# Shaping a minibinder for the Burkholderia inhibitor of vertebrate lysozyme

A tyrosine on one of the target's helices lies where side chains from two binder helices meet. The target is the inhibitor of vertebrate lysozyme from Burkholderia, and the binder is a 64-residue protein with three helices and a short strand. Nothing here is measured: every structure and outcome is a computed prediction.

Target sequence: MSLKISLLAVAVLSIGGQVGQFAWADEAAKADPQSFSAIASNHDAAAAFAAMKKGHRLPDWVARGGTESPANTVSFGGHDVYVMSACKPHDCGAQRIAVMYDPQAKRMVGVLSVVDPKHDVEKLTWLNIGGDNESIDGRTILYAALTGSLENHPGAFSYK

Starting binder: MEDEGREKAKAKMAEILVGPEVLVTKEELRLMVQMLQEPEPVLEENLKEVRAMFIEAQAEMKRQ

That tyrosine is Tyr143. The binder's strand pairs with the target's strand between Asp120 and Trp126, while its third helix reaches from target Ala156 to Gly131. Every swap is made in the binder, on the best design so far.

## 1. E40Y

Binder Glu40, in the third helix, rests on target Gly155 and Ala156 and hydrogen-bonds to the Ala156 backbone. What does a tyrosine do here?

Prediction: The variant is predicted to bind worse, so the starting design stays. Tyr40 touches the same residues without the hydrogen bond, and binder Gly19 also loses its bond to target Trp126. The ring probably cannot repay the missing polar contacts.

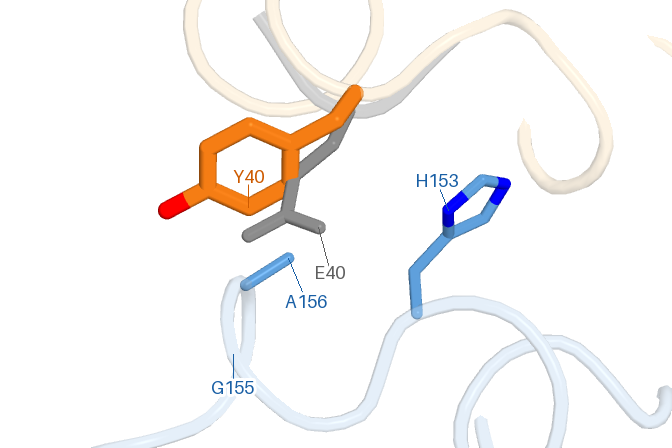
E40Y beside target His153, Gly155 and Ala156, with the old side chain gray, the new one orange and target residues blue. Throughout, dashed lines are the polar contacts of just the one model drawn; the discussion ignores those that don't recur across predictions.

## 2. L43Q

Binder Leu43 lies against target His153, Ala156 and Phe157. Can glutamine, similar in size but polar, take its place?

Prediction: Worse binding is predicted, and leucine stays. The variant has no reliable placement on the target. A plausible reason is that burying an amide against this largely nonpolar patch costs its hydrogen bonds to water.

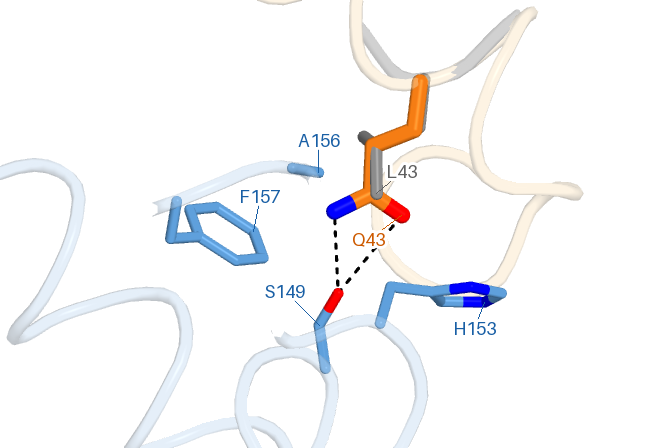
L43Q with target Ser149, His153, Ala156 and Phe157.

## 3. L17Q

In the first helix, binder Leu17 contacts target Ile136 and Arg139, and its backbone hydrogen-bonds to that arginine. How does glutamine fare here?

Prediction: It is predicted to bind far worse and is set aside. The modelled complex is too uncertain to read. Glutamine has the same backbone, so the likely loss is leucine's hydrophobic fit against the target.

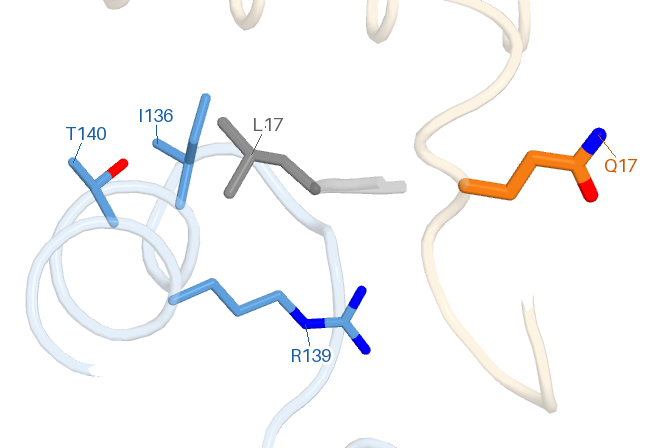
L17Q, overlaid on the earlier design's pose, with target Ile136, Arg139 and Thr140.

## 4. E44L

Binder Glu44, in the third helix, touches target Ala156. What follows when leucine replaces the charged side chain?

Prediction: This design is predicted to bind better and becomes the best design so far. Leu44 still touches target Ala156, while binder Glu40 slips off target Gly155. The alanine's surroundings may suit a hydrocarbon better than a carboxylate.

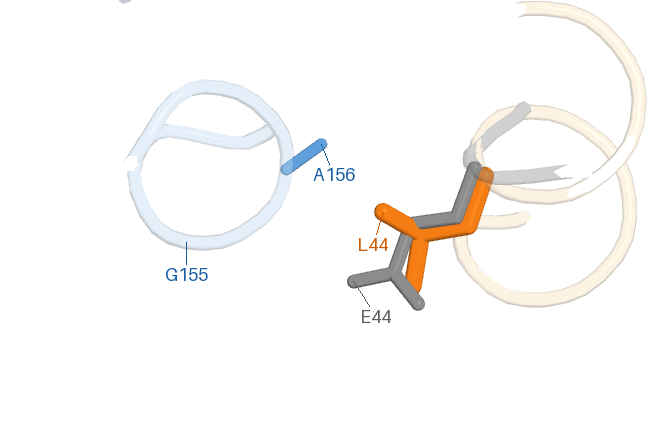
E44L beside target Gly155 and Ala156.

## 5. L36K

Binder Leu36, in the second helix, sits against target Tyr143 and Thr147, with its backbone hydrogen-bonded to target Ser149. Can lysine's long chain do the same job?

Prediction: With lysine, the design is predicted to bind far worse, and Leu36 remains. No dependable bound structure emerges. The swap probably pushes a charge into a sheltered spot with nothing to balance it.

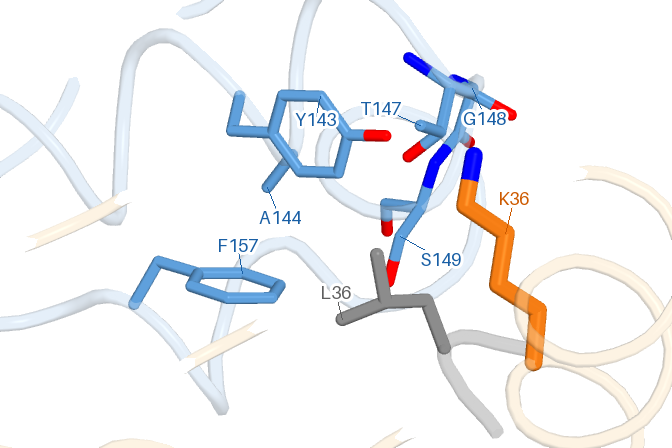
L36K, overlaid on the earlier design's pose, with target residues including Tyr143, Thr147 and Ser149.

## 6. P20V/L36K/L43F/F54Y

Binder Pro20, in a loop, grazes target Trp126 and Arg139. Binder Leu36 meets target Tyr143 and Thr147, Leu43 meets target His153, Ala156 and Phe157, and Phe54 covers target Gly131 to Asn133 and Ile136. What if they become valine, lysine, phenylalanine and tyrosine, respectively?

Prediction: The combination is predicted to bind far worse and is dropped. Its position on the target is uncertain. L36K alone gives a similar result and could account for this one, so the other swaps cannot be judged.

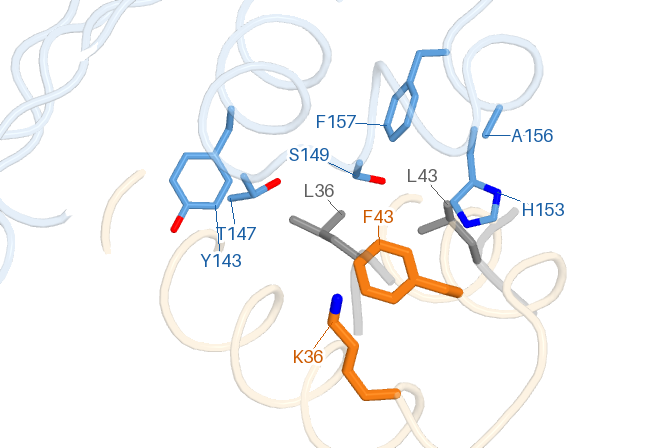
L36K/L43F, overlaid on the earlier design's pose, with target residues including Tyr143, Thr147, His153 and Phe157.

## 7. L36Y

Tyrosine is uncharged and aromatic. How does it serve in place of binder Leu36, against target Tyr143 and Thr147?

Prediction: Far worse binding is predicted, so leucine is kept. The contacts cannot be assigned with confidence, but charge is apparently not the only concern here. The site may also exclude extra bulk or a polar tip.

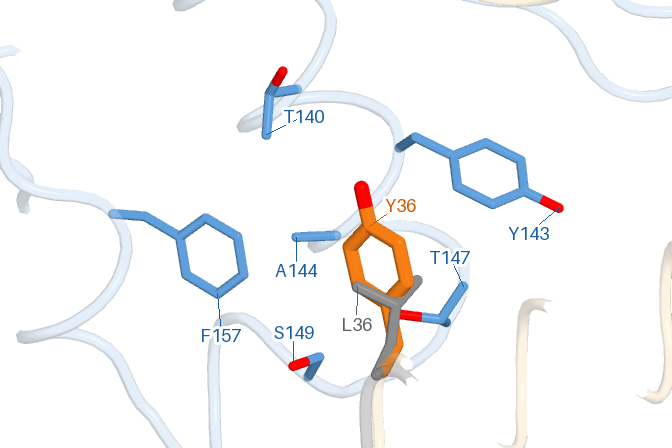
L36Y among target Thr140, Tyr143, Ala144, Thr147, Ser149 and Phe157.

## 8. M32T

One helical turn away, binder Met32 also leans on target Tyr143. What does a short threonine, with its hydroxyl, offer instead?

Prediction: The variant is predicted to bind better, and M32T is carried forward with E44L. Thr32 hydrogen-bonds to target Tyr143, and binder Met13 now reaches that tyrosine. Binder Leu17 shifts from target Ile136 to Trp126. The smaller residue may help both by supplying a polar partner and by making room.

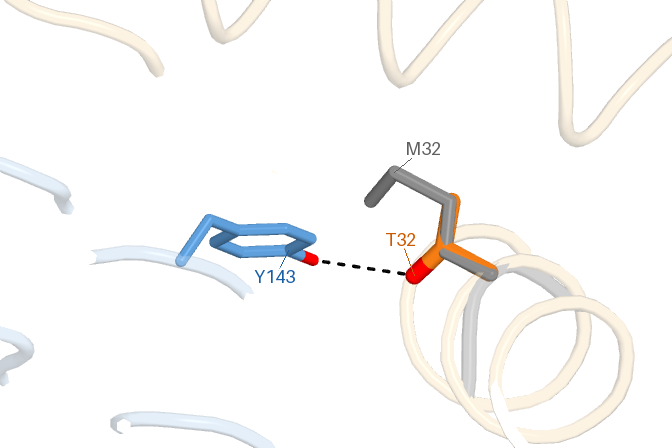
M32T next to target Tyr143.

## 9. V22M

On the binder's strand, Val22 pairs with target Leu124 through backbone hydrogen bonding. Does a longer, more flexible methionine matter?

Prediction: Predicted binding is about the same, and valine stays. Met22 keeps the pairing. Binder Thr32 settles against target Tyr143, while binder Gly19 loses its bond to target Trp126. Position 22 seems to work mainly through its backbone.

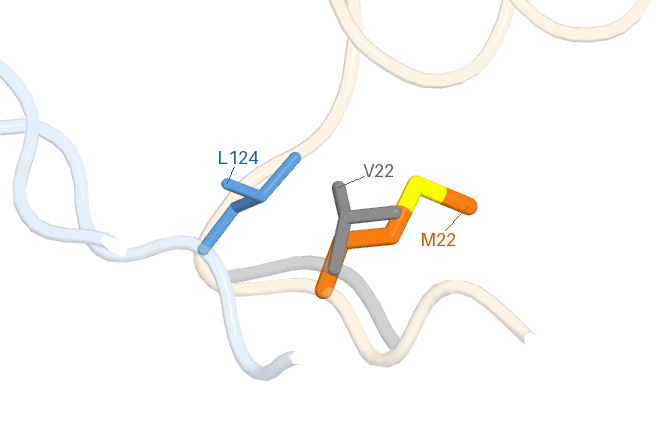
V22M beside target Leu124.

## 10. V22E

What if binder Val22, paired with the backbone of target Leu124, takes on a negative charge as glutamate?

Prediction: The design is predicted to bind much as before, and the swap is not kept. The pairing survives, binder Leu17 regains target Ile136, and binder Gly19 again loses its bond to target Trp126. Tolerance of such different side chains supports a backbone role.

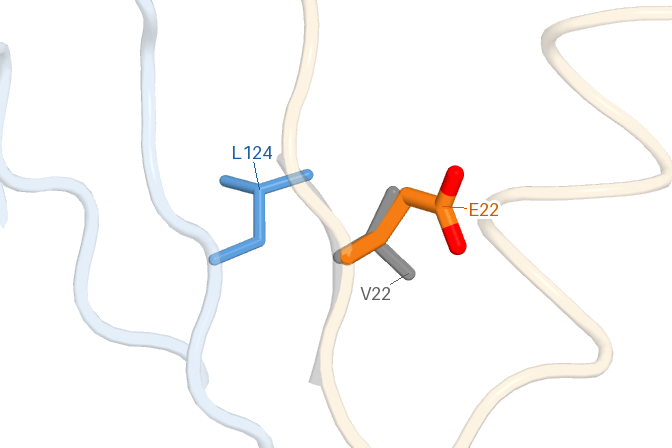
V22E beside target Leu124.

## 11. M13F

Binder Met13, in the first helix, now lies against target Tyr143. How does an aromatic ring compare with its flexible chain?

Prediction: The phenylalanine variant is predicted to bind worse, so methionine remains. Phe13 touches target Thr140 as well as Tyr143. Binder Leu17 moves from target Trp126 to Ile136 and Thr140, and binder Arg51 leaves Ile136. The rigid ring may crowd its neighbors, though the contacts give no clear explanation.

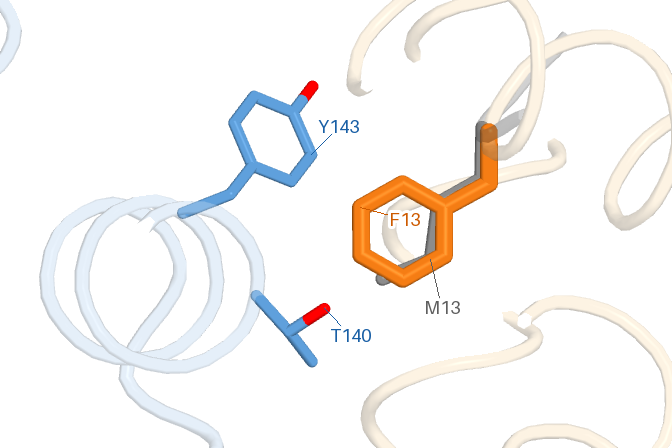
M13F with target Thr140 and Tyr143.

## 12. L36Y

Binder Leu36 still rests on target Tyr143 and Thr147, but now has the smaller Thr32 as a neighbor. How does tyrosine do in this setting?

Prediction: Again it is predicted to bind far worse, and Leu36 stays. Tyr36 contacts target Tyr143, Ala144, Ser149 and Phe157 and keeps the backbone bond to Ser149, but leaves Thr147. Touching more of the target apparently does not make up for leucine's fit.

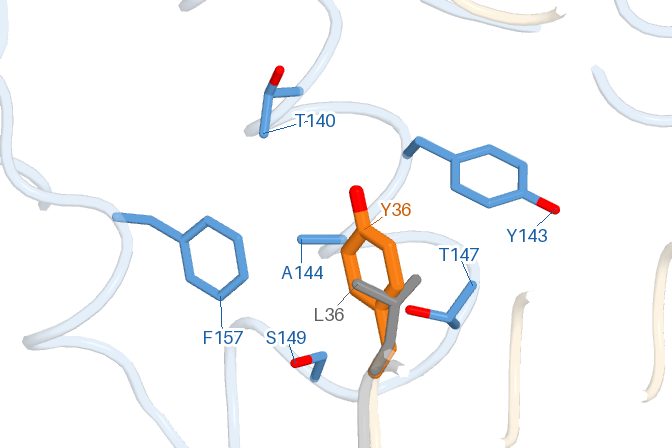
L36Y with target Thr140, Tyr143, Ala144, Thr147, Ser149 and Phe157.

## 13. F54A

Binder Phe54, in the third helix, spreads across target Gly131, Asp132, Asn133 and Ile136. What happens when it shrinks to alanine?

Prediction: This design is predicted to bind far better and becomes the best design so far. Ala54 touches only target Ile136. Binder Ile55 now reaches target Asn133, Glu40 hydrogen-bonds to target His153, and Leu17 meets target Thr140, although some contacts with target Trp126 and Ile136 lapse. The ring may have been propping the helix away from a mostly polar surface.

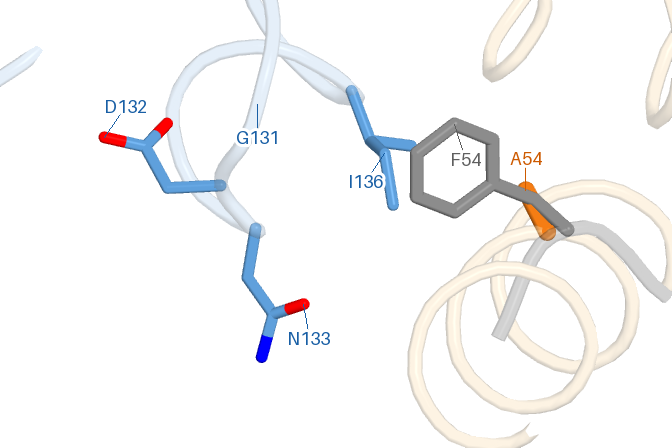
F54A facing target Gly131, Asp132, Asn133 and Ile136.

## 14. L44K

Binder Leu44 lies on target Ala156. What difference does a positively charged lysine make?

Prediction: Binding is predicted to be essentially unchanged, and leucine is retained. Lys44 keeps the contact and binder Leu43 joins it, while hydrogen bonds to target His153 and Asn133 are lost. Since lysine serves too, the gain from E44L may owe more to removing glutamate than to adding leucine.

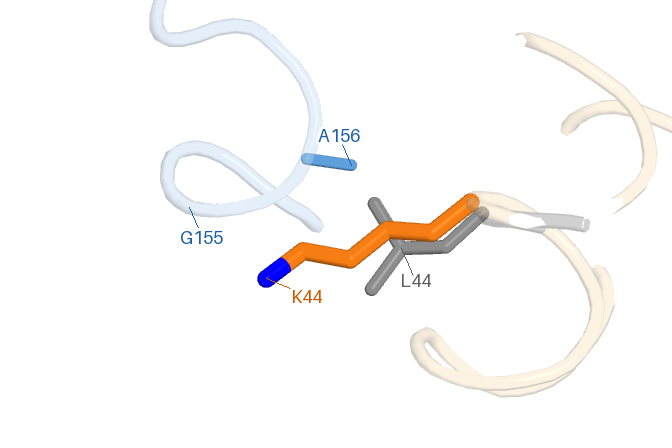
L44K beside target Gly155 and Ala156.

## 15. L23R

Binder Leu23, on the strand, touches target Lys123. How does arginine behave there?

Prediction: The variant is predicted to bind about equally well, and Leu23 stays. Arg23 lies against target Val121 instead, and binder Leu29 meets target Glu122. The arginine may simply turn away from the like charge, trading one contact for another.

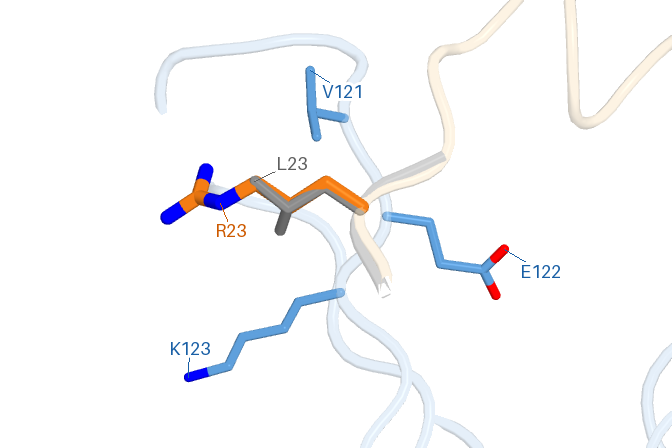
L23R with target Val121, Glu122 and Lys123.

## 16. V42T

Binder Val42, in the third helix, makes no lasting contact with the target. Does threonine, similar in shape but polar, change anything?

Prediction: Little change in binding is predicted, and valine remains. Thr42 does not engage the target either, which is probably why the swap is neutral.

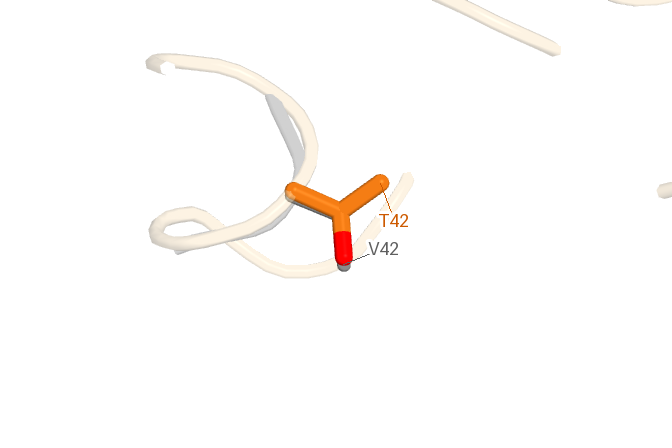
V42T, with no target residue near enough to be drawn.

## 17. E2S/G19N/K26E/L29A

Binder Glu2 has no consistent target partner, and the backbone of loop residue Gly19 hydrogen-bonds to target Arg139. In the binder's second helix, Lys26 forms a salt bridge with target Asp120, and Leu29 brushes target Glu122 and Tyr143. What if they become serine, asparagine, glutamate and alanine, respectively?

Prediction: Better binding is predicted, and all four swaps are carried forward. The Asn19 backbone bonds to target Trp126 as well as Arg139. Glu26 gives up the salt bridge and pairs with the backbone of target Asp120, despite their like charges. Ser2 stays free, and Ala29 skims target Glu122.

Binder Pro20 also gains backbone pairing with target Trp126, and binder Glu21 and Val22 settle onto target Thr125 and Leu124. Closer strand pairing is a likely explanation, but no single swap can take the credit.

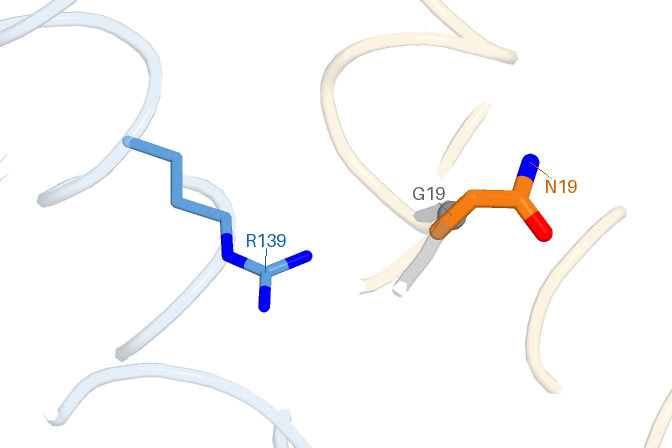
G19N beside target Arg139.

## 18. E38T

Binder Glu38, in the loop before the third helix, hydrogen-bonds through its backbone to target His153. What does threonine do here?

Prediction: The design is predicted to bind about the same, and glutamate stays. Thr38 makes the same backbone bond, suggesting that the side chain matters little.

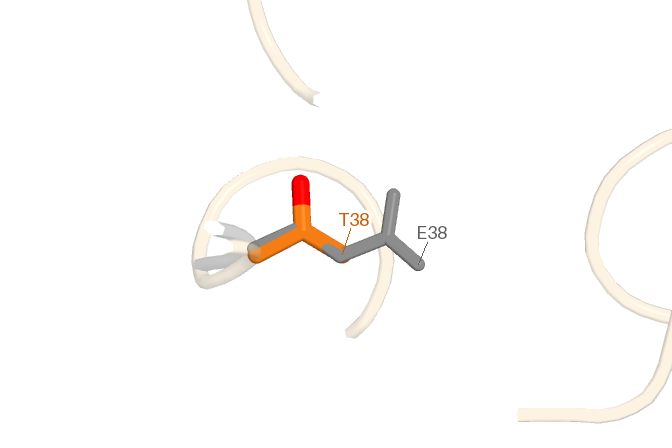
E38T, with no target residue near enough to be drawn.

## The best design and what the target wants

The best design overall comes from trial 17 and carries E2S/G19N/K26E/L29A/M32T/E44L/F54A. It is predicted to bind far better than the start, and its interface is modelled with confidence.

Final binder: MSDEGREKAKAKMAEILVNPEVLVTEEEARLTVQMLQEPEPVLLENLKEVRAMAIEAQAEMKRQ

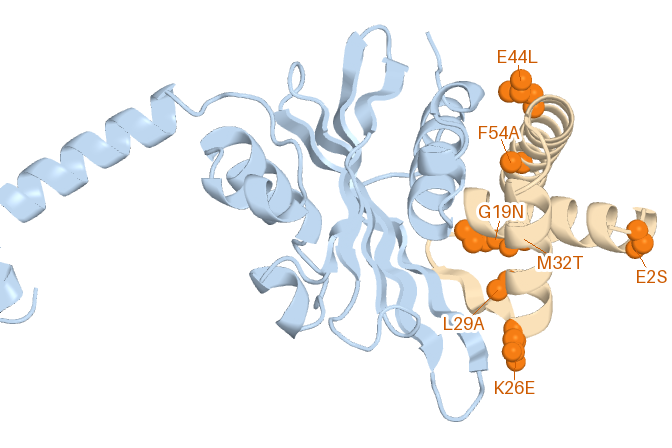
The final complex, with the target pale blue, the binder pale orange and side chains that differ from the start as orange spheres.

The predictions favor leucine at three binder positions: 17 against target Arg139 and Thr140, 36 against target Tyr143 and Thr147, and 43 against target His153 and Phe157. Around target Tyr143, they prefer a flexible methionine at binder position 13 and a small hydrogen-bonding threonine at 32. Along the binder's third helix, they favor glutamate at 40, leucine or lysine at 44, and especially a small alanine at 54.

The binder's strand appears to hold largely through its backbone, leaving some freedom at positions 22 and 23. The predictions argue against glutamine at 17 or 43, lysine or tyrosine at 36, phenylalanine at 13 or 54, and tyrosine at 40. On this target they favor close strand pairing and well-fitted aliphatic side chains over added aromatic bulk.